# Minibinder substitutions against an immunity protein 63 domain

The target is an immunity protein 63 domain-containing protein from Nocardiaceae.

Target sequence: MRSDLRFHGPWNDRLPDPVPVVHRDLDVSVGGRELTTLTREHLEYWVRRIELEQPGNTFMVVDRPDEPGYIQTYRNSATDFYLEWSDAPPPAPSRQTVVNDEAQIVALLWAWLEGDYTELDALDWESFDRVTGDILS

Starting binder sequence: SRIVRVTIPSIGAEFEIDEDDEDYPSNLVRAILLLEDRVTPDDPDMKAAIAELEALLEAHYDREEAQQ

Structure prediction before any mutation:
Amino acid sequence: MRSDLRFHGPWNDRLPDPVPVVHRDLDVSVGGRELTTLTREHLEYWVRRIELEQPGNTFMVVDRPDEPGYIQTYRNSATDFYLEWSDAPPPAPSRQTVVNDEAQIVALLWAWLEGDYTELDALDWESFDRVTGDILS
Amino acid sequence: SRIVRVTIPSIGAEFEIDEDDEDYPSNLVRAILLLEDRVTPDDPDMKAAIAELEALLEAHYDREEAQQ
């Protein structure tokens, strides 16, 4: 058996075998759940489901145990996301910016998981004090 | 192995998903995304299949949380 997921139907689509890259041993908070693994498809699924216009669960936080940084997104509308990225533990400052594209959020979070910071570093970040909320620039 | 089957009668289609696979939640998500890219507003069988797959995913996470 090449894949443990099979589809029989009218579309000629076949699900890939094997599953692409899997990141394990994560500390992910989204949708009221704590997850330990993500694939690119998992990430796309969860970002799509960050609730529009509903308070409470508009965040996805991705972290690794025993590492000081994290990446986090917060959805304000269909096209408006805050993105927060830190590479040090509190009380070190963090970085925030706005991204106006869901697919770009998925790509940026995935790049972070892959350790590819090229596109993340190119964003127009605003540094802030995590304790006071003050902009530090 | 336990095979979970989700059928979509309106299009004569079926998913078969191995619940014992370490990638079971990933496979559920892949199935959901396949249907969501093709769902139409007037196909209740596809909407029901998506809802069933989502319920299986939630049940999976509920079971994992109970094991912690």

All structures and binding outcomes here are computed predictions, and none has been measured.

## Round 1: V29L

Would V29L make a stronger or a weaker candidate than the starting design, our first reference?

Prediction: Weaker, it seems. Val29, in the binder's first helix, rests against target Glu41, His42 and Tyr45. The leucine variant cannot be placed reliably, perhaps because its extra carbon crowds that target helix.

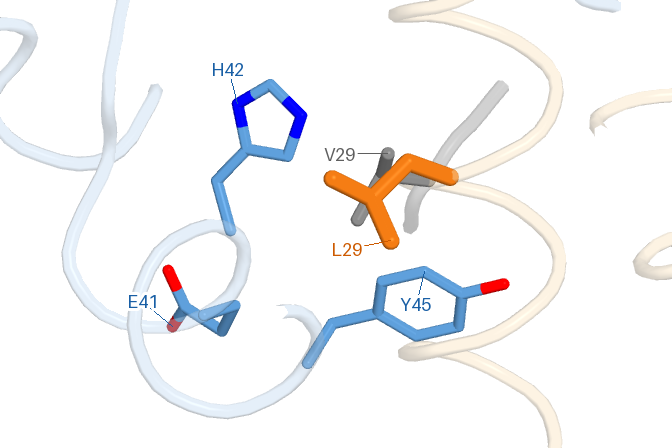
V29L, with the old side chain gray, the new one orange, and target Glu41, His42 and Tyr45 blue. These views use one predicted model apiece and draw its polar contacts as dashes; the text counts only contacts that most of the models share.

## Round 2: I11V

If built, would the I11V variant beat the reference?

Prediction: Probably not; they would be about even. At this binder loop position, both isoleucine and valine touch target Pro10 and Trp11, so the extra carbon appears dispensable.

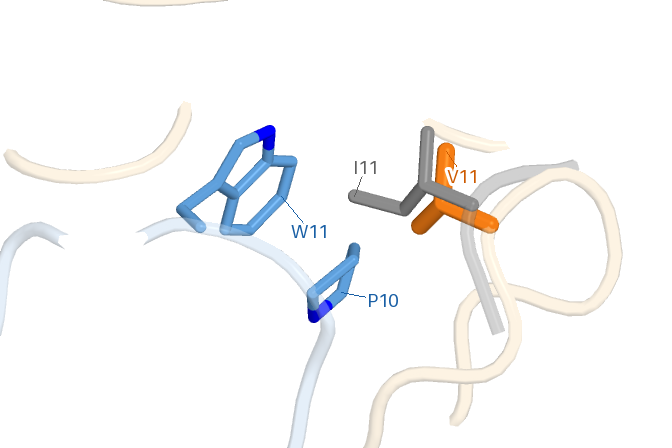
I11V beside target Pro10 and Trp11.

## Round 3: L33P

How does L33P affect the favourability of binding?

Prediction: It goes down sharply. Binder Leu33 lies against target Glu41 and Tyr45, whereas the variant has no dependable placement. Proline lacks a backbone amide hydrogen and probably disrupts the first helix.

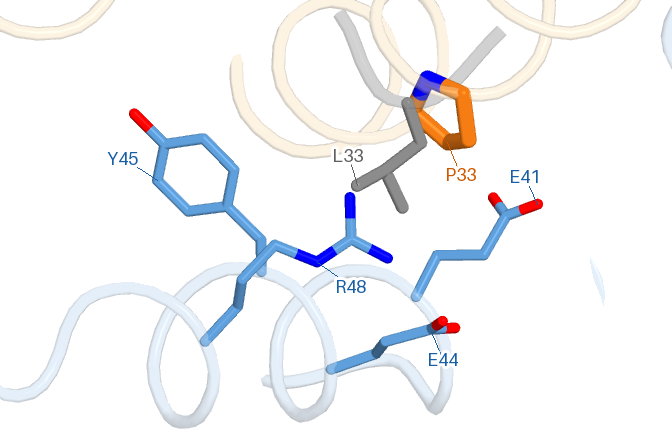
L33P overlaid on the reference pose, with target Glu41, Glu44, Tyr45 and Arg48.

## Round 4: I32Q

What is the verdict on I32Q: tighter, looser or the same binding?

Prediction: Looser. Ile32, in the binder's first helix, meets target Tyr45. With glutamine the binding arrangement is uncertain; a polar amide may suit that aromatic surface less well than a branched hydrocarbon.

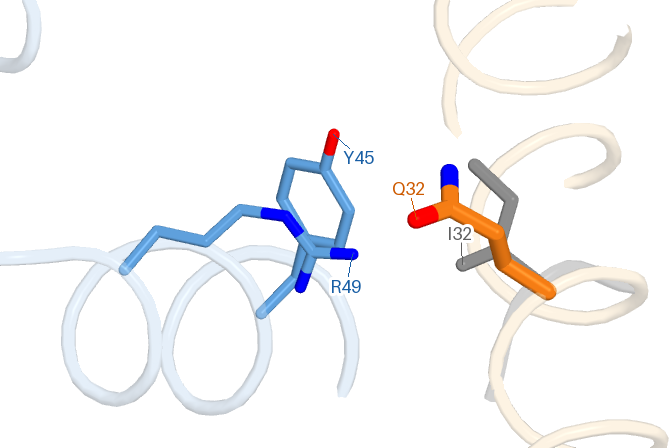
I32Q overlaid on the reference pose, with target Tyr45 and Arg49.

## Round 5: R38E

Would I regret ordering R38E, as far as binding goes?

Prediction: Not really; binding is about unchanged. Arg38, in the binder's first helix, touches target Trp11 and forms a salt bridge with target Asp13. Glutamate keeps the tryptophan contact and pairs with target Arg14 instead, apparently an even trade.

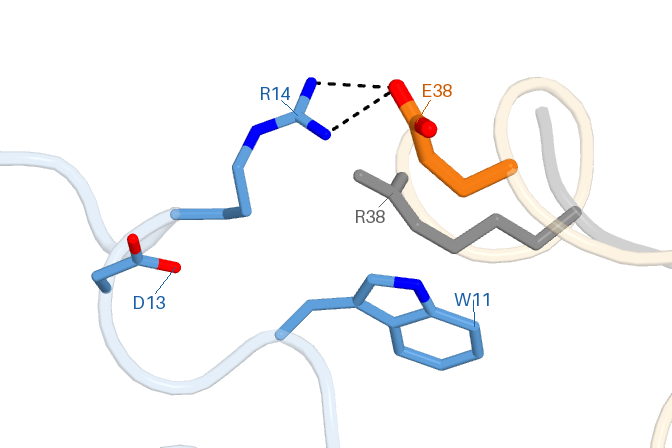
R38E beside target Trp11, Asp13 and Arg14.

## Round 6: R38K

Will the target be bound less tightly after R38K?

Prediction: No, about equally tightly. Lysine retains the contact with target Trp11 but loses the bridge to Asp13, suggesting that this charge pair contributes little.

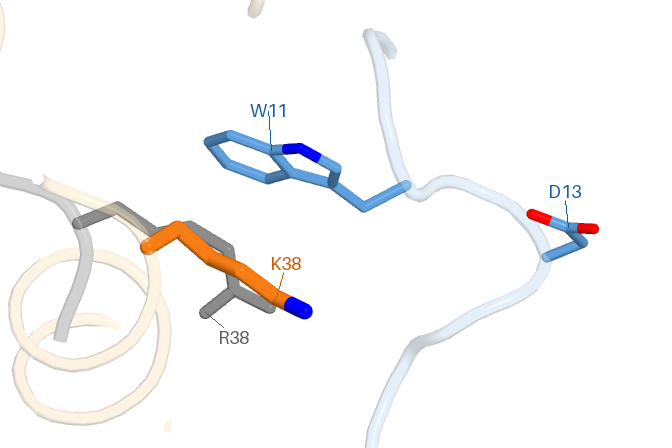
R38K beside target Trp11 and Asp13.

## Round 7: E54F

Would E54F make a stronger or a weaker candidate?

Prediction: Much weaker, it seems. Glu54, in the binder's second helix, forms a salt bridge with target Arg49. Phenylalanine cannot supply that charge, a plausible cause, although the variant's position on the target is unresolved.

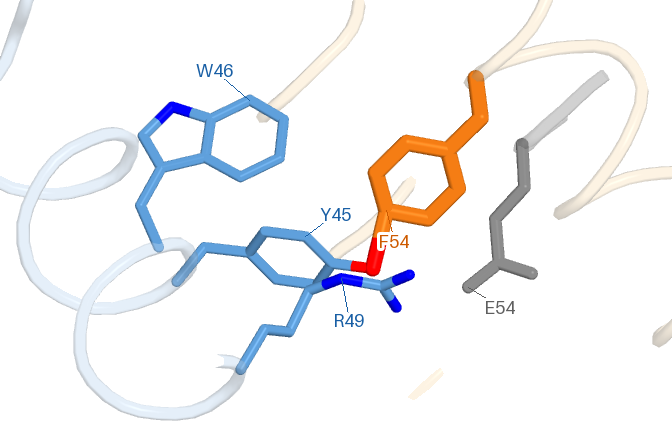
E54F beside target Tyr45, Trp46 and Arg49.

## Round 8: I17R

If built, would the I17R variant outperform the reference?

Prediction: Probably not; they would be roughly level. Ile17, in the binder's second strand, touches target Leu5. Arginine instead hydrogen-bonds to the backbone of target Ser3, while binder Ile11 loses target Pro10. The polar gain may offset the nonpolar losses.

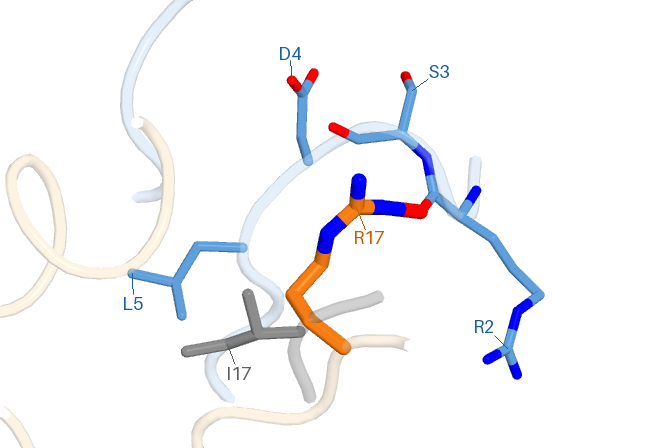
I17R beside target Arg2, Ser3, Asp4 and Leu5.

## Round 9: A31L

What does A31L do to the favourability of binding?

Prediction: It is essentially unaffected. Ala31, in the binder's first helix, only grazes target Leu5. Leucine reaches target Leu15, but binder Leu34 loses target Phe7, so the added bulk seems to exchange one hydrophobic contact for another.

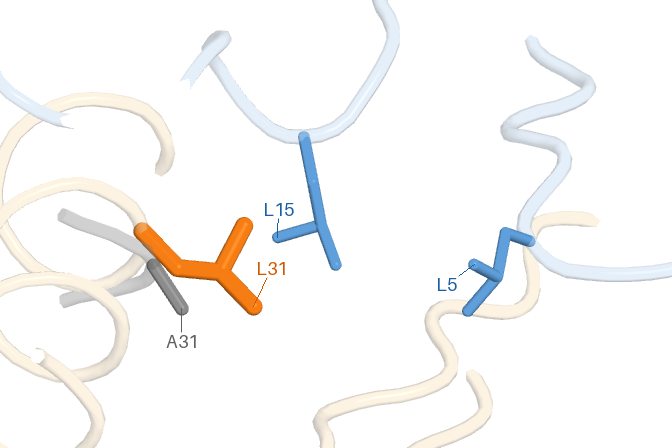
A31L beside target Leu5 and Leu15.

## Round 10: E54Y

Is binding tighter, looser or the same with E54Y?

Prediction: Looser. The variant cannot be positioned with confidence. Tyrosine, like phenylalanine, removes the binder's charge opposite target Arg49, which supports the inference that this salt bridge matters.

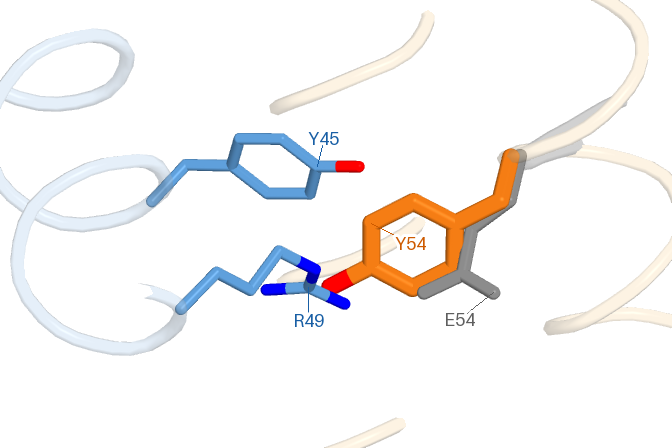
E54Y overlaid on the reference pose, with target Tyr45 and Arg49.

## Round 11: S26N

Is S26N a substitution I would regret ordering?

Prediction: No, it improves binding greatly. Ser26, early in the binder's first helix, only brushes target Val19, Thr39 and His42. Asparagine sits against Thr39 and hydrogen-bonds to target Thr37 and His42. Its longer amide side chain plausibly reaches polar partners that serine cannot.

Binder Tyr61 also gains a hydrogen bond to target His42, while losing contact with target Trp46. This variant replaces the starting design as the reference.

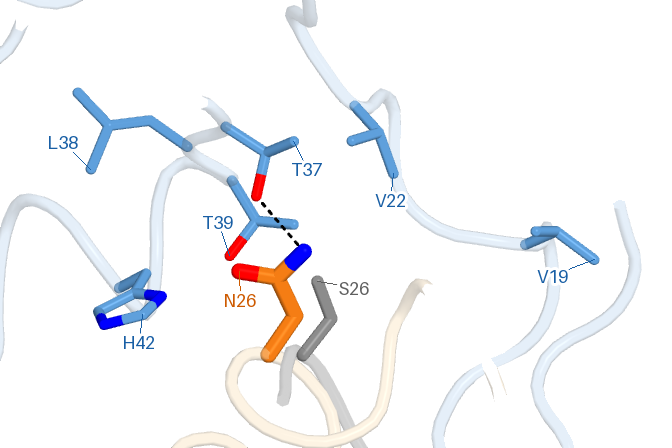
S26N among target residues including Val19, Thr37, Thr39 and His42.

## Round 12: Y61M

Will the target be held less tightly after Y61M?

Prediction: Yes, far less tightly. Tyr61, in the binder's second helix, lies against target Arg33 and Leu35 and hydrogen-bonds to His42. Methionine keeps the packing but lacks the ring and hydroxyl, and the bond disappears. Other changes may contribute, including a lost bridge between binder Asp23 and target Arg24.

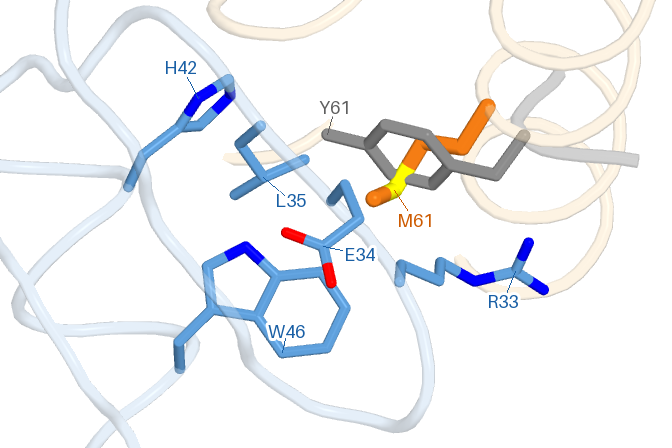
Y61M among target residues including Arg33, Leu35 and His42.

## Round 13: V29L

With S26N in place, would V29L make a stronger or a weaker candidate?

Prediction: Much weaker, it seems. Binder Val29 here touches target His42 and Tyr45. Leucine adds target Glu41, but binder Glu22 and Asp23 lose their hold on target Arg24. As in round 1, the site may be too snug for leucine: an added contact need not mean a better fit.

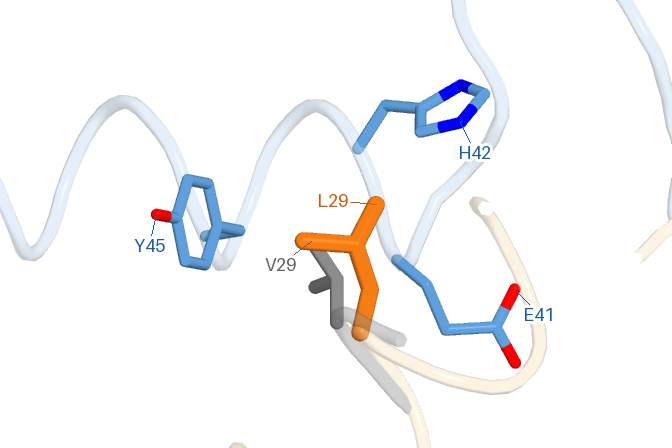
V29L beside target Glu41, His42 and Tyr45.

## Round 14: I17F

Assuming I17F were built, would it beat the reference?

Prediction: Probably not; they would be about even. Phenylalanine gives up isoleucine's contact with target Leu5 and finds no lasting partner. Binder Asp18 and Asp21 no longer sit close to target Asp4, possibly easing repulsion. Together with I17R, this suggests a tolerant position.

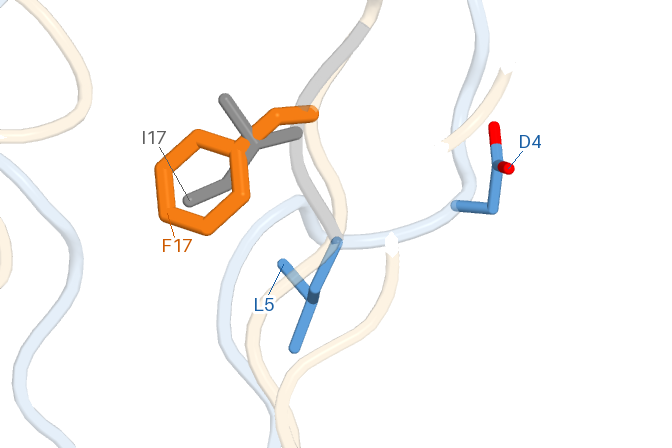
I17F beside target Asp4 and Leu5.

## Round 15: P25S

How is the favourability of binding affected by P25S?

Prediction: It goes up. Near the start of the binder's first helix, proline and serine both merely skim target His42, so local contacts do not explain the gain. Binder Tyr61 gains packing and a hydrogen bond with target Trp46, while other contacts lapse, including binder Asn26's bond to target Thr37. Serine may let the helix settle differently. The reference now carries S26N+P25S.

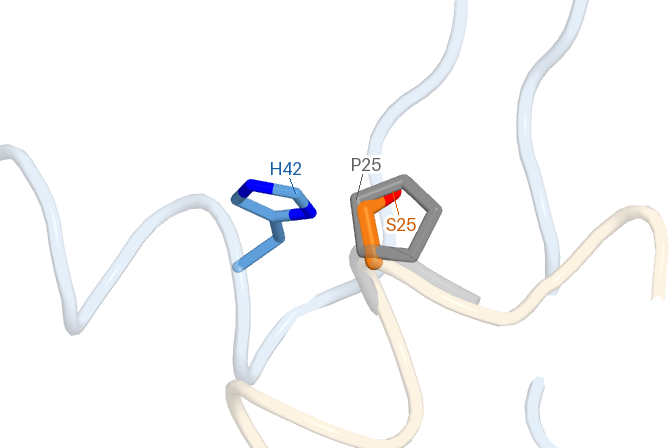
P25S beside target His42.

## Round 16: D23I

What is the verdict on D23I: tighter, looser or the same?

Prediction: Tighter. In this reference, binder loop residue Asp23 has no consistent target partner. Isoleucine nestles against target Ser3 and Pro20, probably replacing an idle charge with useful nonpolar contact.

Nearby, binder Ser25 takes over from Asn26 in hydrogen-bonding to target His42, and Asn26 reaches target Pro20. Binder Tyr61 loses its bond to target Trp46. The reference becomes S26N+P25S+D23I.

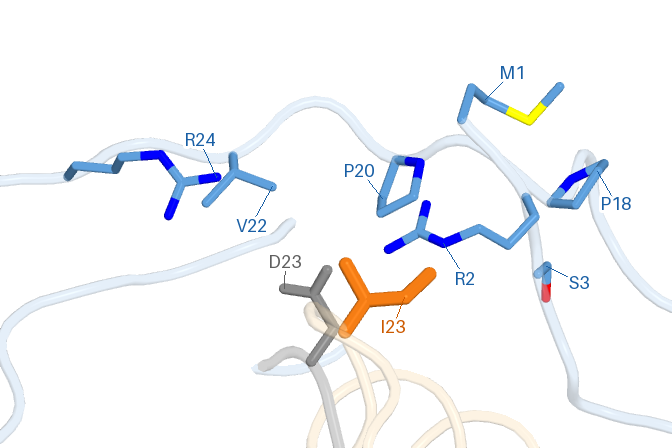
D23I among target residues including Ser3, Pro20 and Arg24.

## Round 17: R38T

Would I regret ordering R38T?

Prediction: Not really; binding is about unchanged. Binder Arg38 now sits near the like-charged target Arg14. Threonine removes that pairing and still touches target Trp11, although binder Leu34 loses its Trp11 contact. Charge at binder position 38 again seems unimportant.

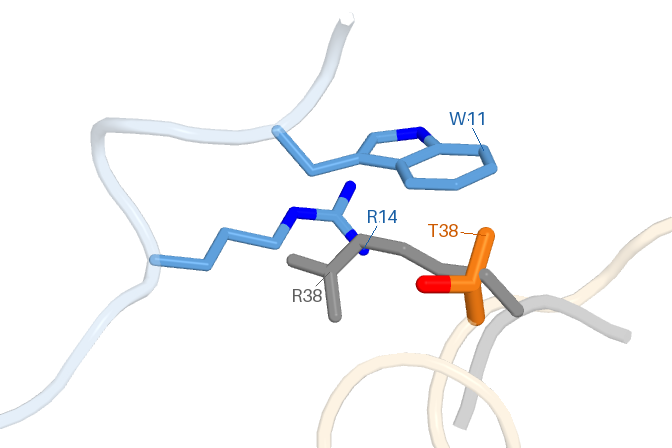
R38T beside target Trp11 and Arg14.

## Round 18: F15E

Will the target be bound less tightly after F15E?

Prediction: Yes, far less tightly. Phe15, in the binder's second strand, covers target Leu5 and Phe7; glutamate makes no stable contact. The binder shifts, its Ile11 leaves target Pro10 and Trp11, and its Glu14 loses a backbone hydrogen bond to target His8. A charge seems ill suited to this hydrophobic patch, and a new bridge from binder Arg30 to target Asp17 does not compensate.

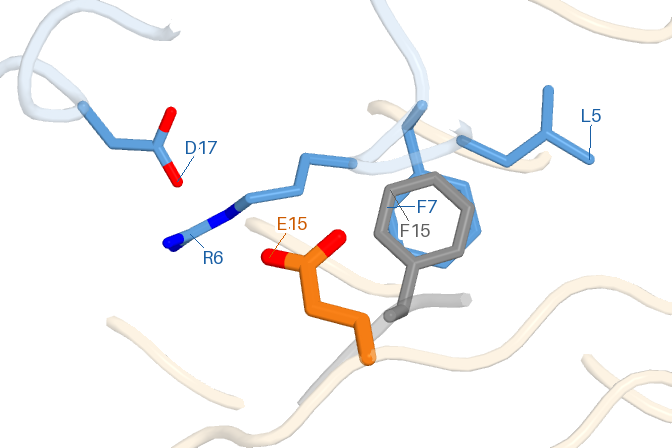
F15E beside target Leu5, Arg6, Phe7 and Asp17.

## Round 19: Y61K

Would Y61K make a stronger or a weaker candidate?

Prediction: Weaker, it seems. Binder Tyr61 contacts target Arg33 and Leu35. Lysine loses Leu35 and puts a positive charge against Arg33, whose salt bridges to binder Asp62 and Glu65 disappear. Repulsion is a likely contributor, though the methionine result suggests that losing tyrosine is itself costly.

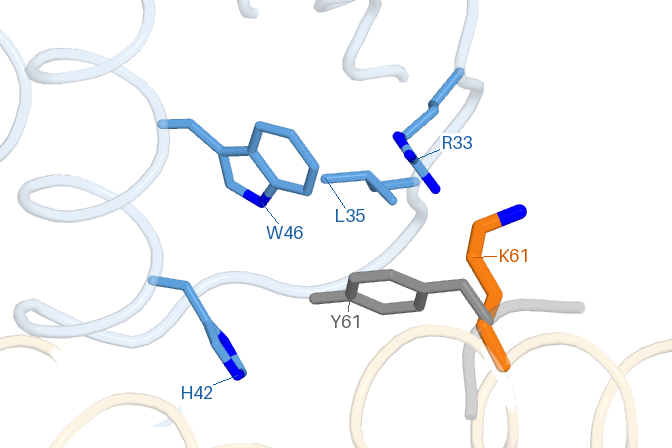
Y61K beside target Arg33, Leu35, His42 and Trp46.

## The final design: S26N+P25S+D23I

The best design in the series carries S26N+P25S+D23I. It is predicted to bind far better than the start, with a confidently modelled interface.

Final sequence: SRIVRVTIPSIGAEFEIDEDDEIYSNNLVRAILLLEDRVTPDDPDMKAAIAELEALLEAHYDREEAQQ

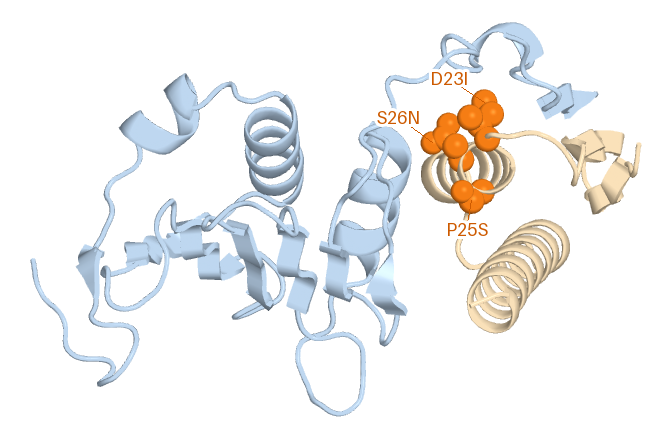
The final complex, with the target pale blue, the binder pale orange and the side chains that differ from the start as orange spheres.

## What this target wants from a binder

The predictions favour hydrophobic side chains in two areas: binder Phe15 over target Leu5 and Phe7, flanked by backbone pairing with the target's strand, and binder Val29, Ile32 and Leu33 along the target helix bearing Tyr45. On the binder's second helix, they favour glutamate at 54 opposite target Arg49, and tyrosine at 61 against target Arg33 and Leu35.

The predicted gains cluster where the binder's first helix begins: nonpolar isoleucine at 23 near target Pro20, small polar serine at 25 near target His42, and asparagine's amide at 26 near target Thr39. Binder positions 11, 17, 31 and 38 tolerate the substitutions tried.

In the binder, the predictions argue against extra bulk at 29, a polar amide at 32, proline at 33, an acid at 15, aromatic rings at 54, and methionine or lysine at 61.